Designing a minibinder for a MerR-type domain protein

An arginine on one of the target's helices offers a binder two things at once: a charged tip that donates hydrogen bonds, and a long carbon stem for nonpolar side chains to lie against. Nearby are two methionines, a second arginine and a lysine. The target is an HTH merR-type domain-containing protein from an Erysipelotrichaceae bacterium, and the binder is a helical design of 86 residues. All structures and outcomes here are computed predictions, untested by experiment.

Target sequence: MTEEQTYRSLRDKSIHLYSVSEICALTGVTRKTLFYYDRTGLLKPVCRTGSQNFKQYDAKTLMRLRMILRYREAGLHLSEIAALLDDPDCDRVSVLNQAMERMRQECDKTNDQISRLQAMIGRIQGGQ

Starting binder: PPSKDDKKLLFLGNFLLDQPFGVMSEEEEEKARKELAEKIRKFLEEENISVEEFKKDLKEGELRKLVKQFGEPLESIAFSAIEEVQ

Computed backbone of the complex, before any changes:
């Protein structure tokens, strides 16, 4: 089905469509981020319309974007998010455990950096 | 402007997205259920949607698909809340 046929079908069903600008205004996401999600397949527009191929999104796609952003806020990487949203055979507990372990390792690194700074402060204060 | 079907999807999805990740205590689940039931009543009145229409969509329509994406405990909260609305 062509993009024009898809657009006409959606209009015939009275489905409301959002532009890129509307999606960005509603979610706070940047145009660059939407372009990246389209290119990687994480979030595809439902069609394109007009001579300039303006991307169009529907309510279901908007909701998927909001789910993606929620998972990103939790610290998940895009590959993990895609697995959770699209793979029915995904071992969801395993994906989340791997993400947690990655974050624990990052936390340990940060704690080590804090400990080094605490030692530096102690030397300054103790070396009067 | 969004259609009636789109408004239902956005309404329920936004509520579920505002809930915390992970385990909810019984008190948190009850609070969320009561809050959702009240919000459903207000939404249905404002949008002139029958309880029957919303309940049907939740049980077998696009709202069902949305709720399933979230899973437990939010799935049970949504199904229980609509029963409190009537």
């Amino acid at each position: 089905m062509t993009e024009e046929q898809t657009y006409r079908s959606l209009r015939d069903k009275s489905i409301h469509l959002y532009s890129v600008s509307e999606i960005c205004a509603l979610t706070g996401v940047t145009r660059k981020t939407l372009f990246y999600y389209d290119r990687t397949g994480l979030l595809k527009p439902v069609c394109r319309t007009g001579s300039q191929n303006f991307k169009q999104y529907d309510a279901k796609t908007l909701m998927r974007l909001r789910m993606i952003l929620r998972y990103r806020e939790a610290g998940l990487h895009l590959s993990e998010i895609a697995a959770l949203l699209d793979d029915p055979d995904c071992d969801r507990v395993s994906v989340l455990n791997q993400a947690m372990e990655r974050m624990r390792q990052e936390c340990d690194k940060t704690n080590d950096q804090i400990s080094r700074l605490q030692a530096m402060i102690g030397r300054i204060q103790g070396g009067q | 402007p969004p259609s009636k079907d789109d408004k239902k999807l956005l309404f329920l999805g936004n509520f579920l997205l505002d809930q915390p990740f992970g385990v909810m205590s019984e008190e948190e689940e009850e609070k969320a259920r009561k809050e959702l039931a009240e919000k459903i009543r207000k939404f249905l009145e404002e949008e002139n949607i029958s309880v029957e229409e919303f309940k049907k969509d939740l049980k077998e329509g696009e709202l069902r698909k949305l709720v399933k994406q979230f899973g437990e405990p939010l799935e049970s909260i949504a199904f229980s809340a609509i029963e409190e609305v009537q």

That first arginine is the target's Arg70. At the start, binder Leu17 in helix 1 rests against it and against target Arg66 and Met67, while Phe21 in the binder's following loop covers target Arg70, Tyr71 and Ala74. From binder helix 4, Gln69 and Phe70 meet target Met67, and Glu62 pairs with target Lys60. Each variant below mutates the running best binder and is compared with it. Mutations carry forward only when the variant improves on it.

On this prediction, p.Gly13Asp with p.Phe70Asn would make binding far weaker. Binder Gly13 only grazes target Met63, while binder Phe70 leans on target Met67. The variant cannot be placed reliably, but adding a charge beside one methionine and taking a ring from the other plausibly spoils a nonpolar patch.

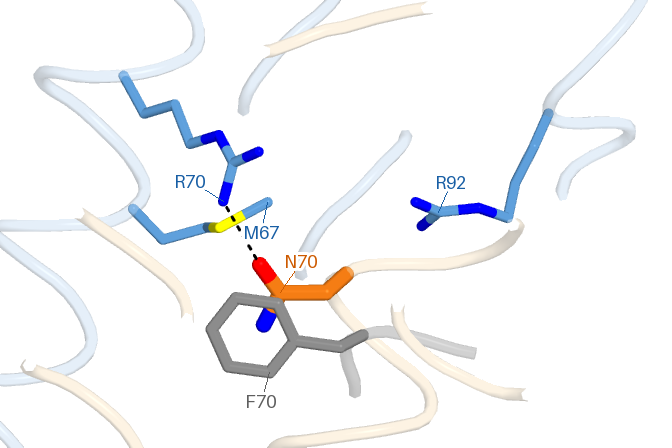
Binder p.Phe70Asn, with the old side chain in gray, the new one in orange, and target Met67, Arg70 and Arg92 in blue. Throughout, dashed lines are the polar contacts of just the one model drawn; the text follows the consensus of the predictions, so the two can differ.

The p.Pro2Ser and p.Lys68Tyr variant is a keeper, predicted to bind better. Binder position 2 gives up faint contact with target His16 and Tyr18, and the new tyrosine in helix 4 just reaches target Arg92. Elsewhere, binder Asp6 moves from target Ala59 to a salt bridge with Lys60, against which binder Leu10 now packs in place of Leu9. The light contacts at the mutated positions hardly explain the gain. This becomes the running best.

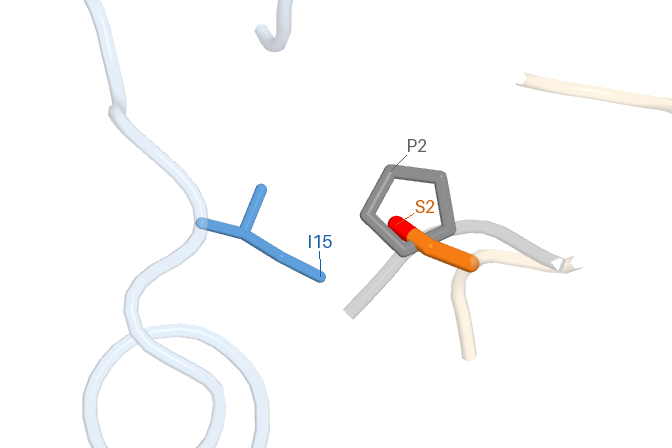
Binder p.Pro2Ser near target Ile15, with the old binder laid onto the new pose.

According to the structural model, p.Gln19Arg with p.Leu74Phe decreases binding. Binder position 19 keeps its backbone hydrogen bond to target Arg70, which binder position 74 still only brushes. Binder Asp6 loses its salt bridge, and extra positive charge may be unwelcome at so basic a site, but the mutated residues' own contacts show no cause.

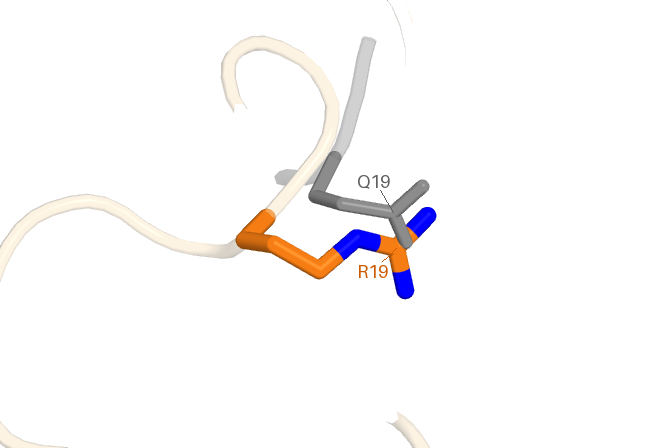
A close view of p.Gln19Arg on the binder.

All told, the p.Asp18Asn and p.Leu74Lys variant is predicted to bind far more weakly. In the running best, binder Asp18 in helix 1 forms a salt bridge with target Arg66. Asparagine, similar in shape but neutral, holds no lasting contact, and the lysine in helix 5 loses leucine's light touch on target Arg70. Binder Asp6 also lets go of target Lys60, so lost charge pairing is a reasonable suspect.

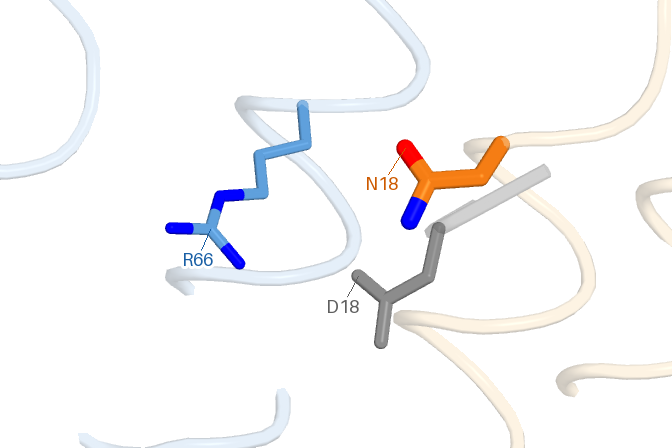
Binder p.Asp18Asn beside target Arg66.

Introducing p.Leu17Met and p.Phe21Tyr is expected to lower binding. The methionine still meets target Arg66 and Met67, but lacks leucine's contact with target Met63 and its backbone hydrogen bond to Arg66. Binder Phe21 spans target Arg70, Glu73 and Ala74 in the running best, whereas tyrosine keeps only Arg70. Both swaps look conservative, yet each covers less of the target helix.

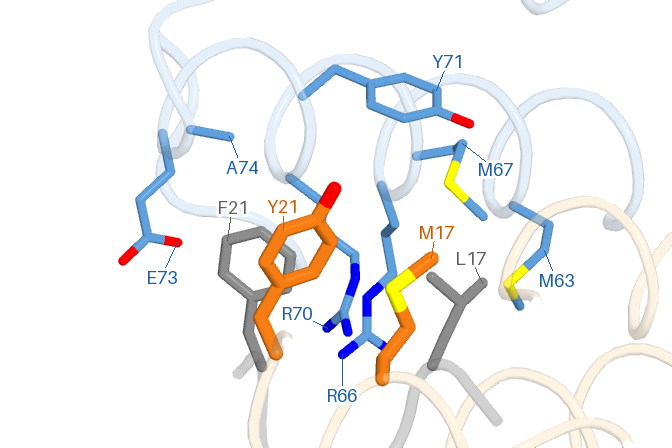
Binder p.Leu17Met and p.Phe21Tyr along target Met63, Arg66, Met67, Arg70, Glu73 and Ala74.

After p.Asp6Glu and p.Asp18Trp, the binder is predicted to bind much more loosely. The two aspartates pair with target Lys60 and Arg66, respectively, and no dependable complex emerges without them. Glutamate keeps its charge but carries it farther out, while tryptophan trades charge for bulk, so either could upset helix 1's fit.

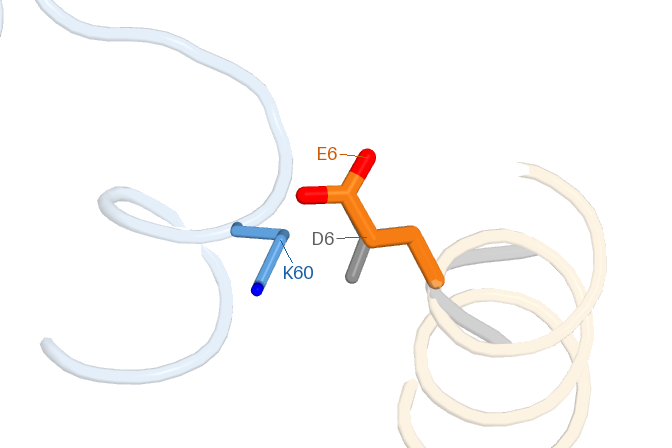
Binder p.Asp6Glu near target Lys60, with the variant laid onto the earlier pose.

On this prediction, combining p.Leu10Tyr, p.Gln19Arg, p.Phe21Ser and p.Gln69Tyr would make binding far weaker. Binder Gln69 lies against target Met67 and hydrogen bonds to target Tyr71 and the backbone of Leu84, an arrangement a rigid tyrosine probably cannot copy. Serine also removes the binder ring covering target Arg70. With four mutations and an uncertain pose, the cause cannot be narrowed down.

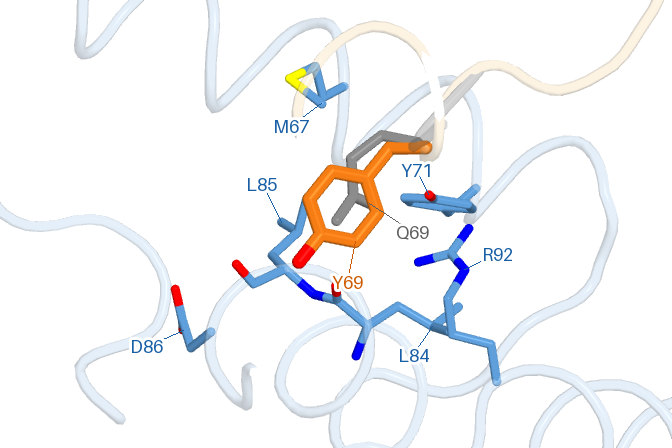
Binder p.Gln69Tyr overlaid on the earlier pose, among target Met67, Tyr71, Leu84 and Leu85.

The p.Leu10Tyr and p.Phe70Tyr variant is one to drop, with much worse predicted binding. Binder Leu10 nestles against target Ala59, Lys60 and Met63, and binder Phe70 against target Met67 and Arg70. The new contacts are unresolved, but both mutations add size and a hydroxyl where there may be neither room nor a hydrogen bond partner.

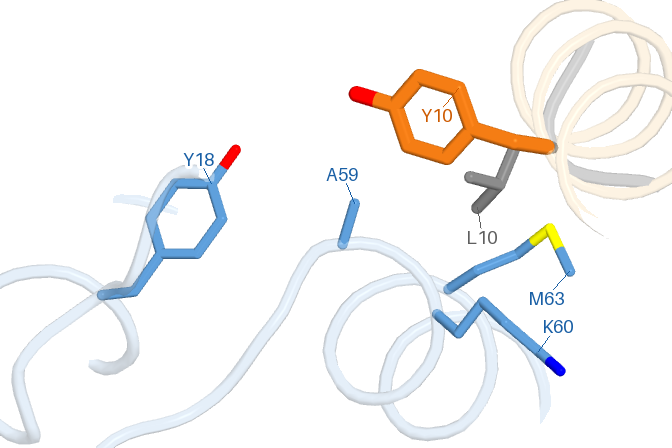
Binder p.Leu10Tyr overlaid on the earlier pose, with target Tyr18, Ala59, Lys60 and Met63.

According to the structural model, p.Asn14Leu with p.Leu66Pro sharply decreases binding. Binder Asn14 only skims target Met63 and Arg66, as binder Leu66 does target Met67, yet the variant has no convincing placement. Proline lacks the backbone NH that a helix needs, so it may distort helix 4 and displace more important neighbors.

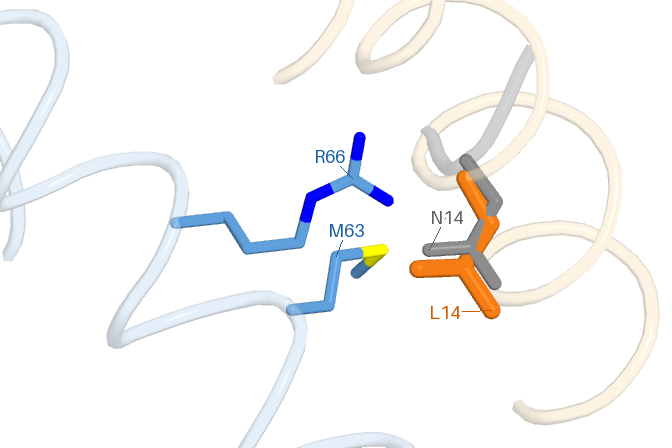
Binder p.Asn14Leu overlaid on the earlier pose, beside target Met63 and Arg66.

All told, the variant with p.Leu10Phe, p.Asp18Glu, p.Phe21Met and p.Leu74Phe is computed to bind far more weakly. These swaps preserve charge or nonpolar character, but reshape the side chains facing target Ala59, Arg66 and Arg70. The pose is too uncertain to interpret, though the result suggests that shape matters alongside chemical class.

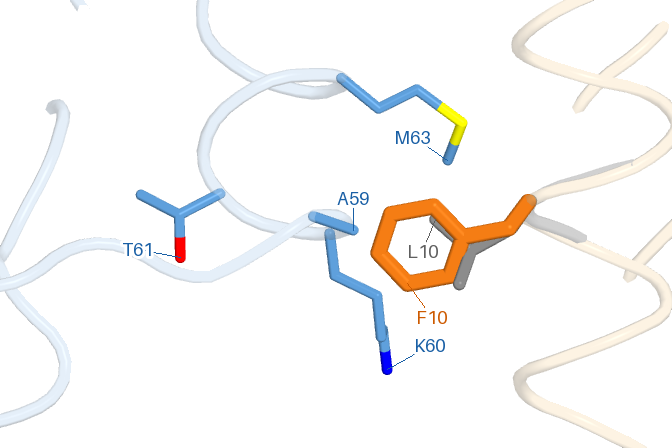
Binder p.Leu10Phe overlaid on the earlier pose, with target Ala59, Lys60, Thr61 and Met63.

Introducing p.Tyr68Phe and p.Gln69Ser is expected to lower binding greatly. Either ring at binder position 68 makes only glancing contact with target Arg92. Serine makes backbone hydrogen bonds to target Tyr71 and Arg92, but loses glutamine's packing against target Met67 and its side-chain bonds to Tyr71 and the Leu84 backbone. It is probably too short to reach them.

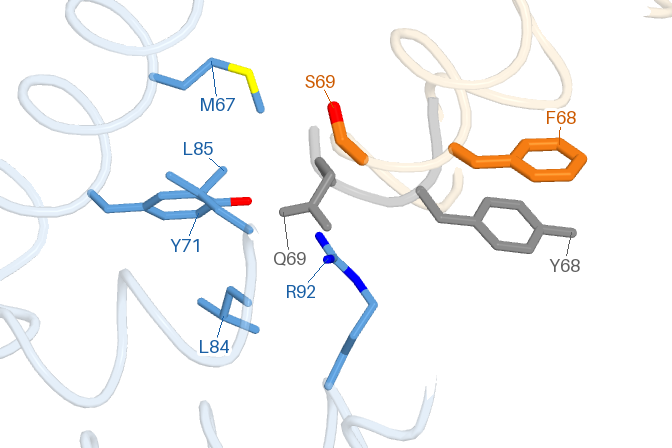
Binder p.Gln69Ser and p.Tyr68Phe with target Met67, Tyr71, Leu84, Leu85 and Arg92.

After p.Pro1Leu, p.Asn14Asp, p.Leu17Phe and p.Tyr68Lys, the binder is predicted to bind tighter. Binder Phe17 lies across target Arg66, Met67 and Arg70, where a flat ring should suit the arginine stems and the methionine. Binder Asp14 gains a salt bridge to target Arg66. Binder Leu1 grazes target Lys13 and Ile15, and the restored Lys68 grazes target Arg92. Binder Asp6 loses its salt bridge here too, so that pairing appears dispensable. No one mutation can claim the gain, and all four enter the running best.

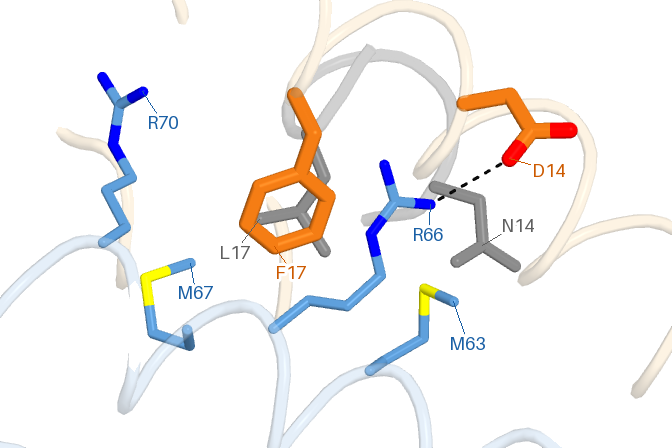
Binder p.Leu17Phe and p.Asn14Asp with target Met63, Arg66, Met67 and Arg70.

On this prediction, p.Glu62Gln with p.Leu66Lys would make binding far weaker. Binder Glu62 forms a salt bridge with target Lys60, and binder Leu66 sits at the edge of target Met63 and Met67. No trustworthy pose results, but removing an acid and adding a base seems a poor match for a positive site lined with methionines.

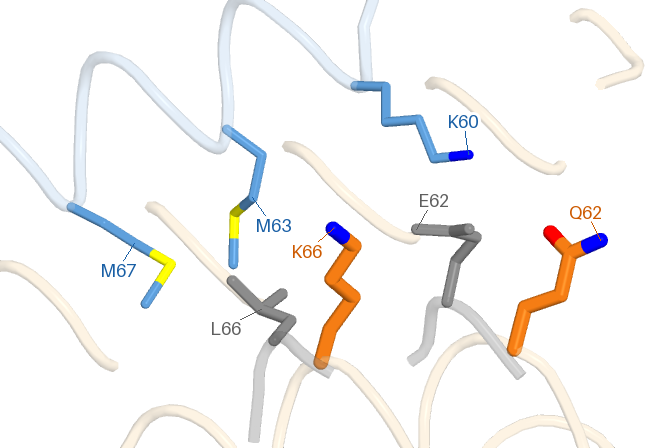
Binder p.Leu66Lys and p.Glu62Gln with target Lys60, Met63 and Met67.

The p.Gly13Glu and p.Phe17Tyr variant is dropped, as its computed binding is much worse. Binder Gly13 lies close to target Met63 and Arg66, perhaps leaving no space for a side chain, and tyrosine adds a polar group to the ring against target Met67. Both explanations are tentative, since the variant's position is unclear.

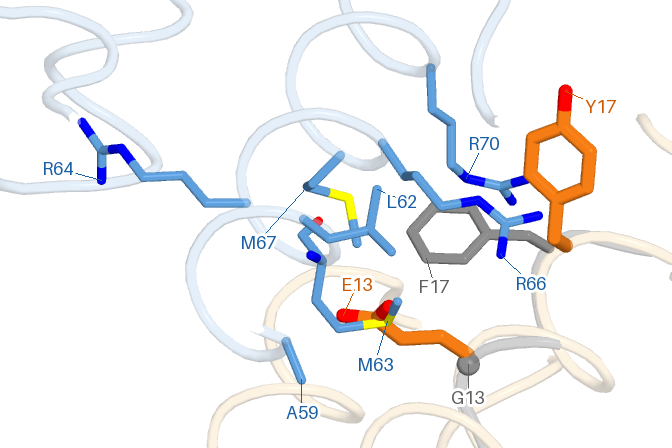
Binder p.Phe17Tyr and p.Gly13Glu overlaid on the earlier pose, with target Met63, Arg66, Met67 and Arg70.

According to the structural model, p.Leu1Ala with p.Phe17Trp greatly decreases binding, leaving no reliable pose. Binder Leu1 has little contact to lose, whereas binder Phe17 fits among target Arg66, Met67 and Arg70. An oversized double ring is therefore the likelier problem, though it is not tested alone.

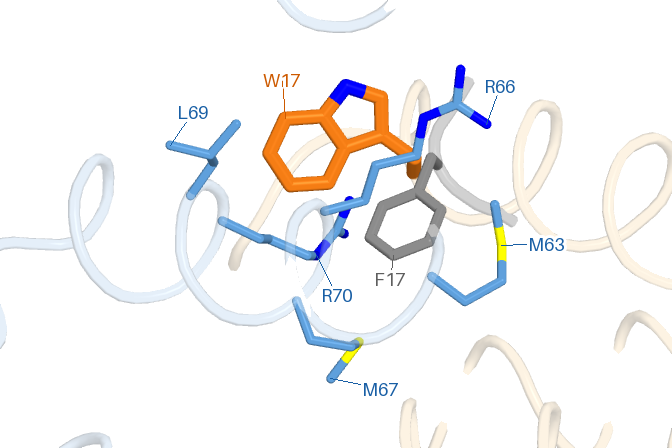
Binder p.Phe17Trp with target Met63, Arg66, Met67, Leu69 and Arg70.

All told, the variant with p.Asp6Asn, p.Asp14Pro, p.Glu62Asp and p.Phe70Ala is predicted to bind far more weakly. Proline replaces a partner of target Arg66 inside helix 1, the acid reaching target Lys60 gets shorter, and the ring on target Met67 and Arg70 disappears. The residue beside target Ala59 also loses its charge. Any of these could explain why no clear complex is found.

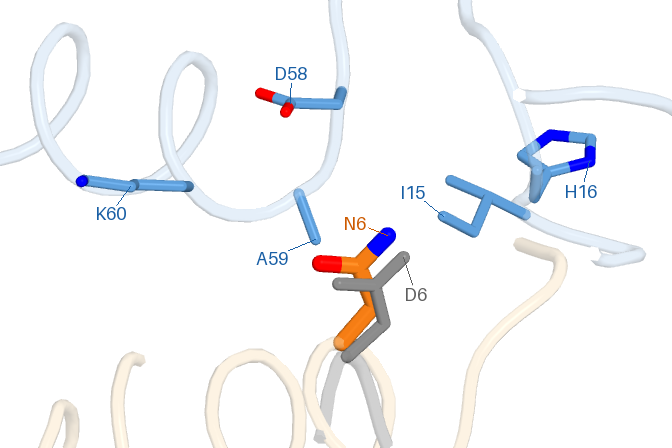
Binder p.Asp6Asn overlaid on the earlier pose, near target Ile15, His16, Asp58, Ala59 and Lys60.

Introducing p.Leu1Ile, p.Leu9Gln, p.Phe17Tyr and p.Phe70Tyr is expected to lower binding steeply. Binder Leu9 rests on target Lys60 and Met63, and both phenylalanines on target Met67 and Arg70. All three become more polar, which probably makes them costlier to bury, although the new contacts cannot be read with confidence.

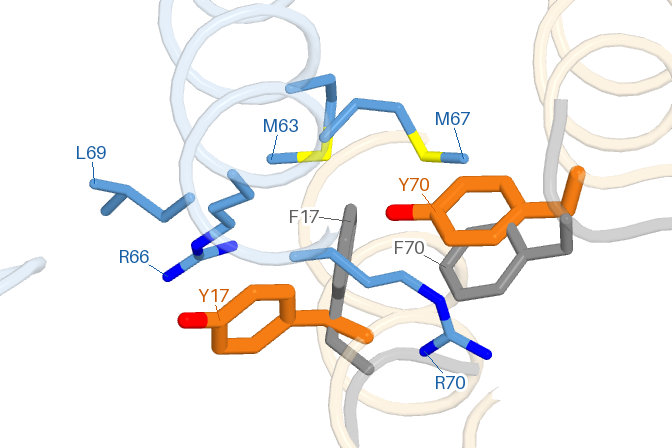
Binder p.Phe17Tyr and p.Phe70Tyr with target Met63, Arg66, Met67 and Arg70.

After p.Phe17Tyr and p.Gln69Met, the binder is predicted to bind much more loosely, with no settled placement. Methionine might mimic glutamine's packing against target Met67 and Leu85, but not its amide's hydrogen bonds to target Tyr71 and Leu84. Tyrosine at binder position 17 again accompanies a large loss, so either mutation could be responsible.

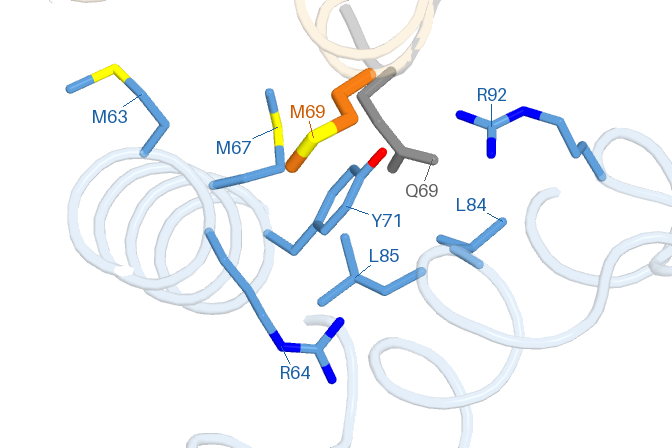
Binder p.Gln69Met overlaid on the earlier pose, among target Met67, Tyr71, Leu84, Leu85 and Arg92.

On this prediction, p.Leu1Pro with p.Asp14Asn would make binding stronger. Both restore starting residues. Proline sits against target Ile15, which leucine only brushes, and asparagine replaces the salt bridge to target Arg66 with a hydrogen bond. Binder Phe17 now also reaches target Met63, and binder Lys65 is no longer close to the like charge of target Lys60. Better packing and less repulsion may outweigh the lost charge pair. Both mutations are kept.

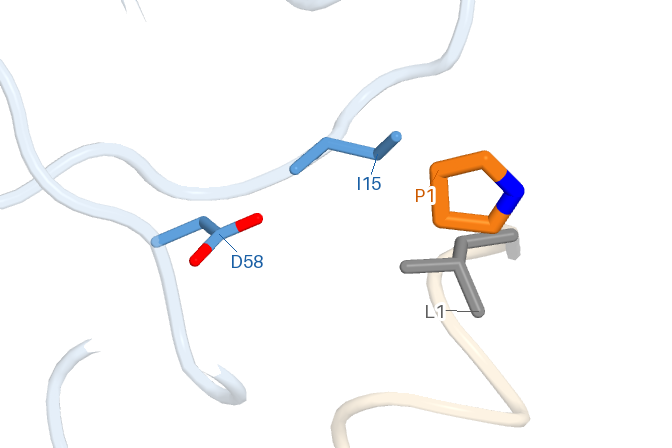
Binder p.Leu1Pro near target Ile15 and Asp58.

That variant is the best overall. It is predicted to bind far better than the start, yet differs from it only by p.Pro2Ser and p.Leu17Phe.

Final binder: PSSKDDKKLLFLGNFLFDQPFGVMSEEEEEKARKELAEKIRKFLEEENISVEEFKKDLKEGELRKLVKQFGEPLESIAFSAIEEVQ

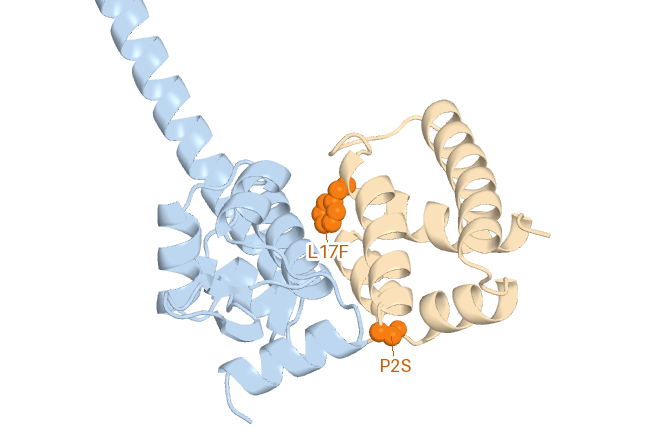
The whole final complex, with the target in pale blue, the binder in pale orange, and side chains that differ from the start as orange spheres.

The predictions favor a binder that covers the target helix from Met63 to Ala74 with plain aromatic rings: binder Phe17, Phe21 and Phe70 all converge on target Arg70. They also favor glutamine at binder position 69, long and polar enough to bond with target Tyr71 and the Leu84 backbone. Around this core, binder Leu9 and Glu62 meet target Lys60 with packing and opposite charge, binder Asp6 and Leu10 rest on target Ala59, and binder Pro1 lies against target Ile15. A neutral hydrogen bond from binder Asn14 appears sufficient at that position for target Arg66, while every variant replacing binder Asp18 fares much worse.

Because mutations always come in groups, the cautions are inferences. The predictions favor keeping binder position 13 tiny, avoiding rings at 10, hydroxyls at 17, 21 and 70, and tryptophan at 17, and keeping proline out of the interface helices.